# Editing a nanobody against CRRSP14

The target is putative cysteine-rich repeat secretory protein 14 (CRRSP14) from Arabidopsis thaliana.

Target sequence: LNMNNPYLYHKCSANQGEYKLGSLYKKSLDSGIQQLSKDNEVFRGGFVYMDHTDPNGTLRVYITFQCRGDIYGSHCRSCFATARAELFKRCPRDKAAIIWYDQCFLEFSSISTGGKINYDDNICIDTARARPNAKTHTGDDSVLEFLRLFENLTNIAVTKRNNFVKDVEKPALYAAGEKRFGNKKIYVMVQCTHDLTPRACVECVNHNVRQFQDCYEDKPVGLKKGARVLGRSCNFRFERYPFVNAKTSPNYLKF

Starting nanobody sequence: QVQLQESGGGLVQAGGSLRLSCTTSGFTFVYYAFSWFRQAPGEEREFVGAISFTGENTDYADSVKGRFTISRDNAKNTFYLQMNSLKTEDTAVYYCAAHRGEYMAYESSKYDYWGQGTQVTVSS

Every structure and every effect on binding described here comes from computation, not from experiment.

## The CDR2 loop

Step 1 is T54W, in the binder's CDR2 (numbering is sequential along each chain). The starting design, our first baseline, has no reliable placement on the target, so T54 has no contacts to assign. As a result of T54W, predicted affinity decreases. The variant cannot be placed reliably either, so contacts do not explain the drop. T54 stays.

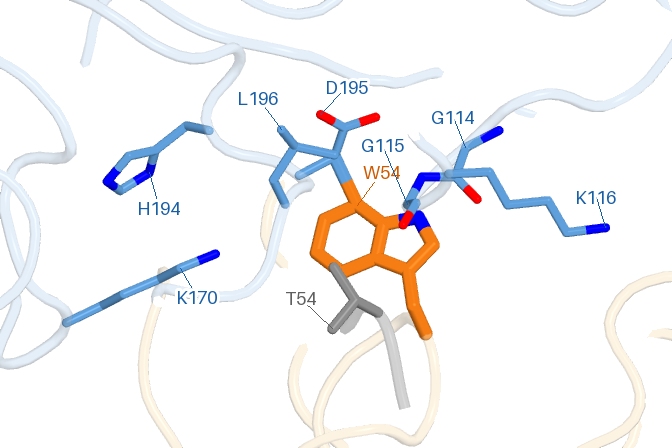
T54W, with the old binder laid onto the new pose, the old side chain gray, the new one orange, and target residues including K116, K170 and H194 blue. In every panel, a dashed line is a polar contact in that particular model; a bond that most other predictions lack is treated as absent in the text.

Step 2 is T54S, which takes a methyl group off the same unplaced threonine. Benchmarked against the baseline, the variant ranks far higher for predicted binding. The binder now settles into a defined pose, with S54 hydrogen-bonding to target R148 and E151. A small hydroxyl side chain probably fits beside these charged helix residues more easily than branched threonine or bulky tryptophan. T54S is carried forward.

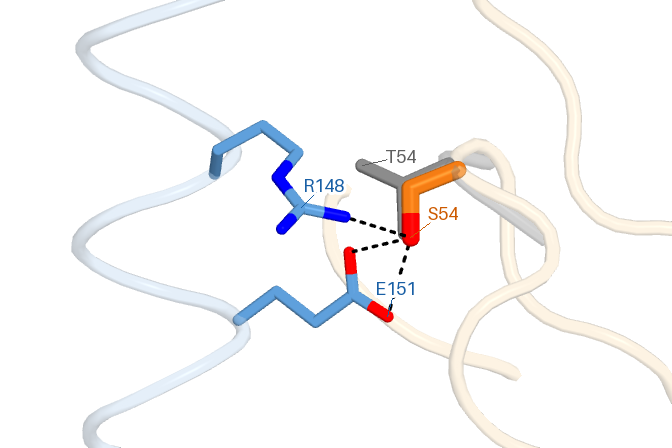
T54S with target R148 and E151.

Step 3 is F53Y. Binder F53 lies against target L144, L147, R148 and E151. The variant's modelled binding is far weaker than that of the baseline, and no dependable pose remains. The ring seems to suit the leucines and the carbon stems of the charged residues, where an added hydroxyl may be crowded or buried without a partner. F53 stays.

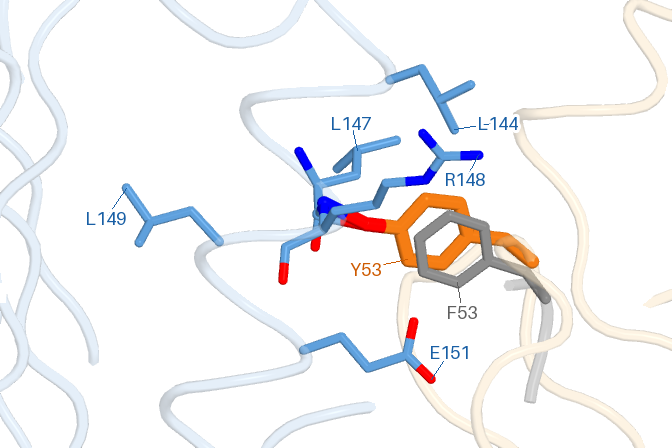
F53Y with target L144, L147, R148, L149 and E151.

## Charged residues around target R210 and R199

Step 4 is K110M, in CDR3. Binder K110 only grazes target Y119, E203, H207 and R210. With this edit, the binder is predicted to bind much less strongly. Its placement becomes uncertain, which such light contacts do not readily explain, though the lysine's charge may help near target E203. K110 stays.

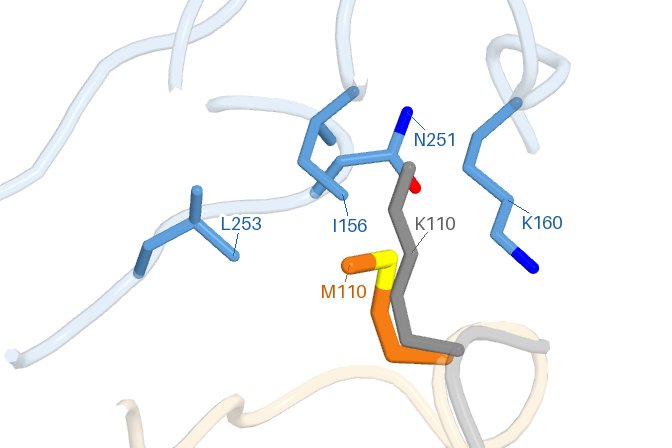
K110M, with the old binder laid onto the new pose, and target I156, K160, N251 and L253.

Step 5 is D112Y, replacing a CDR3 aspartate that forms a salt bridge with target R210. Against the target, the variant performs far worse than the baseline in the prediction. No trustworthy pose emerges. Neutral tyrosine cannot replace the charge pair, and its bulk may add to the cost. D112 stays.

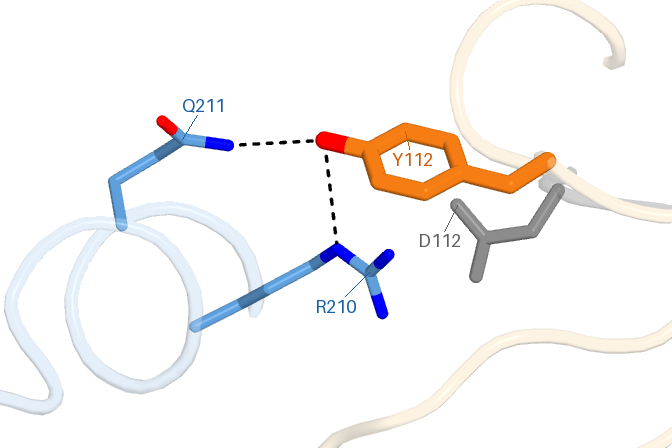
D112Y with target R210 and Q211.

Step 6 is D59N, in CDR2, where D59 makes a salt bridge with target R199. As a result of D59N, computed affinity falls steeply, and the binder loses its defined position. Asparagine is nearly the same size as aspartate, so the negative charge is probably what matters. The baseline still carries only T54S.

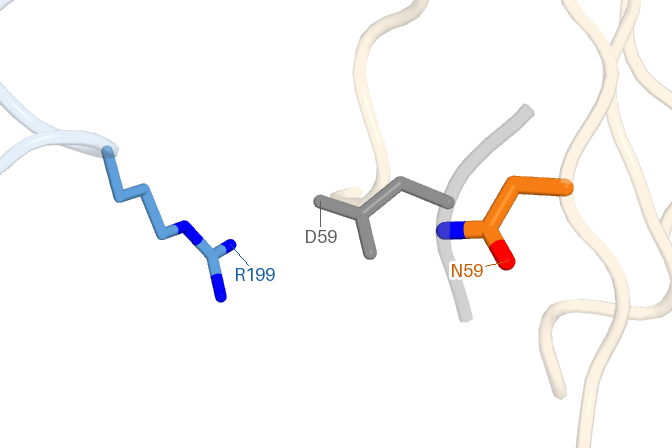
D59N with target R199.

## The helices bearing target E151 and N206

Step 7 is H99D+E102H, both in CDR3. Binder H99 makes only glancing contact with target N206 and R210, while E102 rests on target F150 and V209 and hydrogen-bonds to T154. Compared with the baseline, the variant ranks far higher for predicted binding.

D99 hydrogen-bonds to target N206 and forms a salt bridge with R210. H102 sits against target L147 and hydrogen-bonds to Q213. The backbones of binder Y103 and K110 gain hydrogen bonds to target N206 and R210, respectively. K110 also settles against target Y119, while binder Y106 loses its packing against target E203. Aspartate plausibly complements the arginine, and histidine may suit a largely nonpolar patch better than glutamate, but neither edit is tested alone. Both are carried forward.

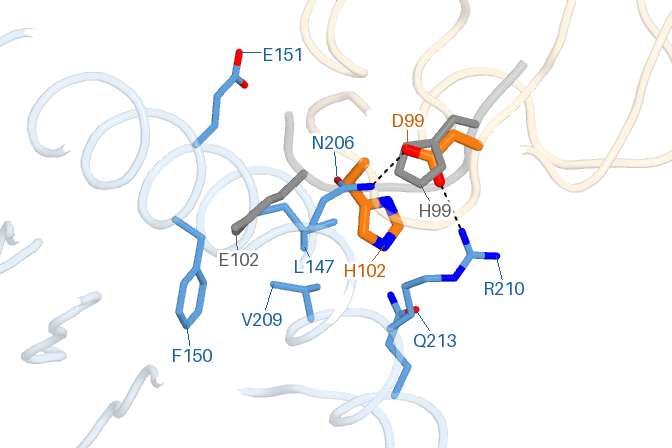
H99D+E102H with target residues including L147, F150, N206, V209, R210 and Q213.

Step 8 is S52G, in CDR2, where S52 hydrogen-bonds to target E151. Binding computed for this variant is far weaker than that of the baseline. G52 hardly reaches E151. Binder Y31 gains contacts with target D140, and the S54 backbone bonds to E151, but binder V30 loses its packing against target L144 and D99 its bond to target N206. The serine hydroxyl likely anchors the loop, and glycine may also loosen it. S52 stays.

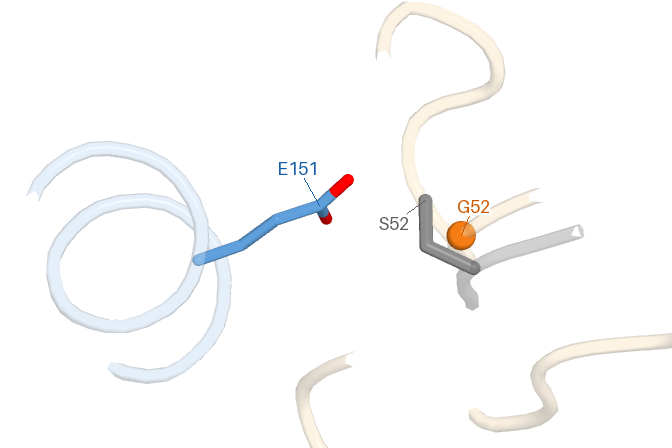
S52G with target E151.

## The middle of CDR3

Step 9 is G101H. Binder G101 brushes target N206, V209 and R210. Edited this way, the binder is expected to bind much less strongly. The model no longer places it with confidence. Glycine may let the loop approach the helix closely, or bend in a way that histidine cannot. G101 stays.

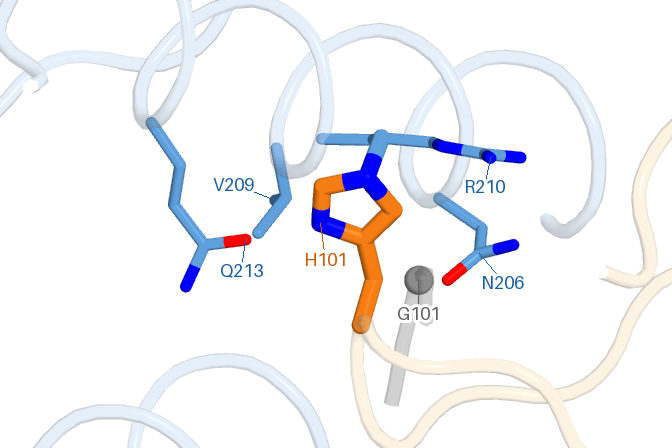
G101H with target N206, V209, R210 and Q213.

Step 10 is M104L. Binder M104 hydrogen-bonds to target N206 through its backbone. In the model, the variant performs far worse against the target than the baseline. L104 keeps that bond, but binder D99 and the Y103 backbone lose theirs to N206. Binder H102 gains one, Y31 and Y106 gain packing against target D140 and E203, respectively, and binder K65 no longer sits close to the like-charged target R199. These gains evidently do not compensate. Leucine's branching may shift the loop around N206. M104 stays.

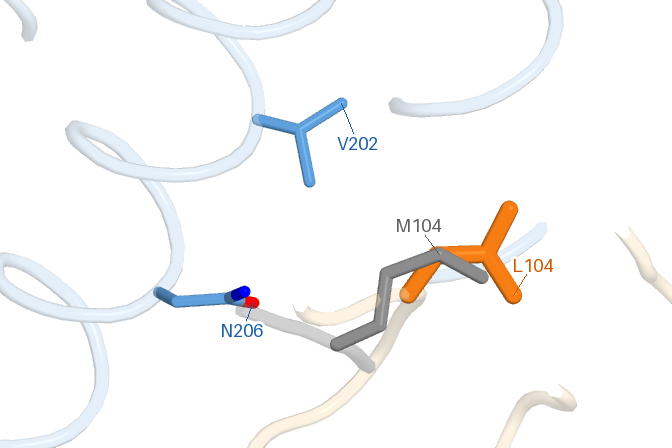
M104L with target V202 and N206.

Step 11 is M104F, replacing the same methionine with its backbone bond to target N206. As a result of M104F, predicted affinity increases. F104 keeps the bond, and binder K110 gains packing against target H207. The ring makes no new target contact itself, so the reason is unclear, but it may support the loop's shape better than methionine or leucine. M104F is carried forward.

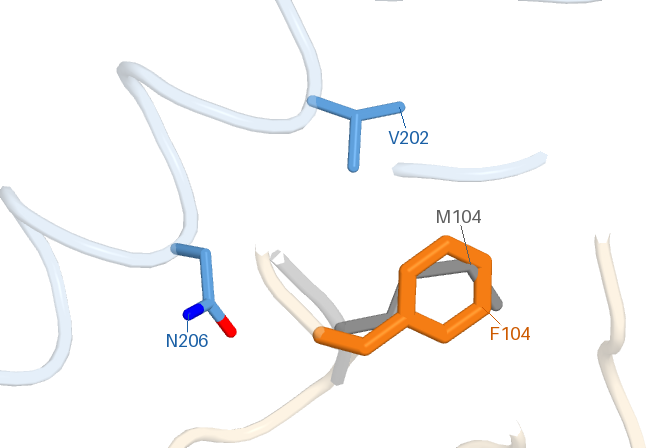
M104F with target V202 and N206.

## Around target V202, E203 and E151

Step 12 is H102V+E107Y, both in CDR3. In this baseline, H102 nestles against target L147, F150, V205, N206 and V209, hydrogen-bonds to T154, and bonds to N206 through its backbone. E107 hydrogen-bonds to target Y119 and lies against the like-charged target E203, to which its backbone also bonds. Benchmarked against the baseline, the variant ranks far lower for modelled binding.

V102 keeps the backbone bond but loses the T154 bond and the packing against V205 and N206. Y107 retains only the packing against E203. Binder F53 loses target L144 and F104 loses its bond to N206, while binder Y31 shifts its hydrogen bonding to the backbone of target G139 and D140. Valine may be too short and nonpolar for its site, and tyrosine may displace the loop, but the two effects cannot be separated. Neither edit is kept.

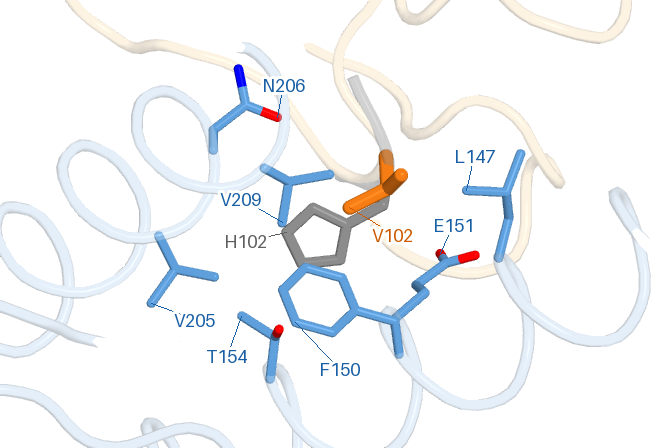
H102V with target residues including L147, F150, T154, V205, N206 and V209.

Step 13 is F104K. Binder F104 meets the target through its backbone bond to N206. The variant's predicted binding is far weaker than that of the baseline, and its pose is unresolved. Together with the leucine result, this suggests that the loop needs a side chain here that is both nonpolar and suitably shaped. F104 stays.

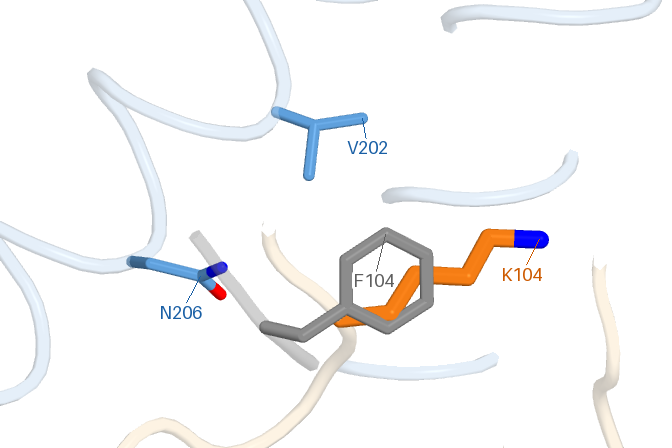
F104K with target V202 and N206.

Step 14 is N57G+E107K. N57, in CDR2, hydrogen-bonds to target E151. Binder E107 bonds to target Y119 and has packing and a backbone bond with target E203. With these edits, the binder is predicted to bind less strongly.

G57 bonds to E151 through its backbone. K107 keeps both E203 contacts and removes the like-charge pairing, but loses the Y119 bond. Binder S54 gains a bond to target R148, and binder R100 gains a hydrogen bond to target Q213 and a salt bridge with D218. Binder Y103 and K110 lose packing against target N155 and H207, respectively. The lost contacts may outweigh the better charge match, though neither edit can be blamed alone. The baseline is unchanged.

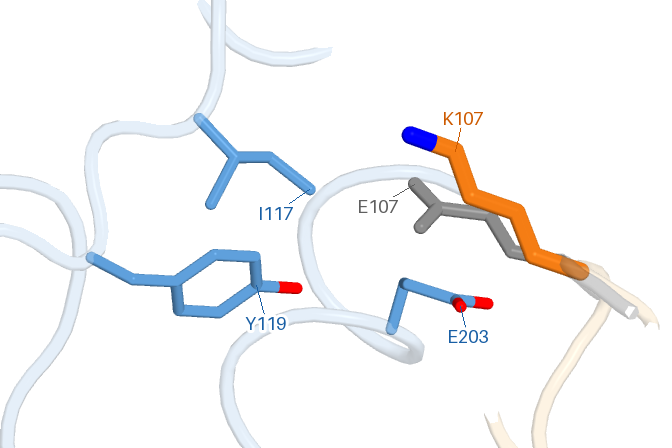
E107K with target I117, Y119 and E203.

## The whole interface

The best design overall is T54S+H99D+E102H+M104F. It ranks far above the start for predicted binding, and its interface is modelled with confidence.

Final sequence: QVQLQESGGGLVQAGGSLRLSCTTSGFTFVYYAFSWFRQAPGEEREFVGAISFSGENTDYADSVKGRFTISRDNAKNTFYLQMNSLKTEDTAVYYCAADRGHYFAYESSKYDYWGQGTQVTVSS

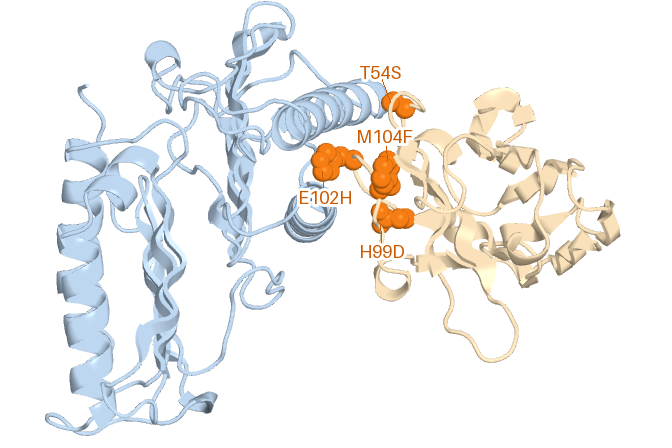
The final complex, with the target pale blue, the binder pale orange and the side chains that differ from the start as orange spheres.

The predictions favor a binder that spans two helical stretches of the target, D140 to N155 and R199 to Q213. On the first, they favor small polar side chains at binder S52, S54 and N57, all bonding to target E151, with the plain ring of F53 against target L144 and L147. On the second, they favor acidic partners for the arginines: binder D59 for target R199, and binder D99 and D112 for target R210.

Binder H102 and Y103 bridge the two stretches with rings that both pack and hydrogen-bond, while the backbone of binder residues 102 to 104 engages target N206. Around them, the predictions favor glycine at binder position 101, phenylalanine at 104 and lysine at 110. The support for N57, D99, H102 and E107 comes from their contacts and from paired edits only.

The predictions argue against threonine or tryptophan at binder position 54, adding a hydroxyl at 53 or removing the one at 52, bulk at 101, leucine or lysine at 104, and the neutral replacements tried at 59, 110 and 112. They also counsel care with residues whose side chains make little contact with the target, since edits there can still cost the whole modelled pose.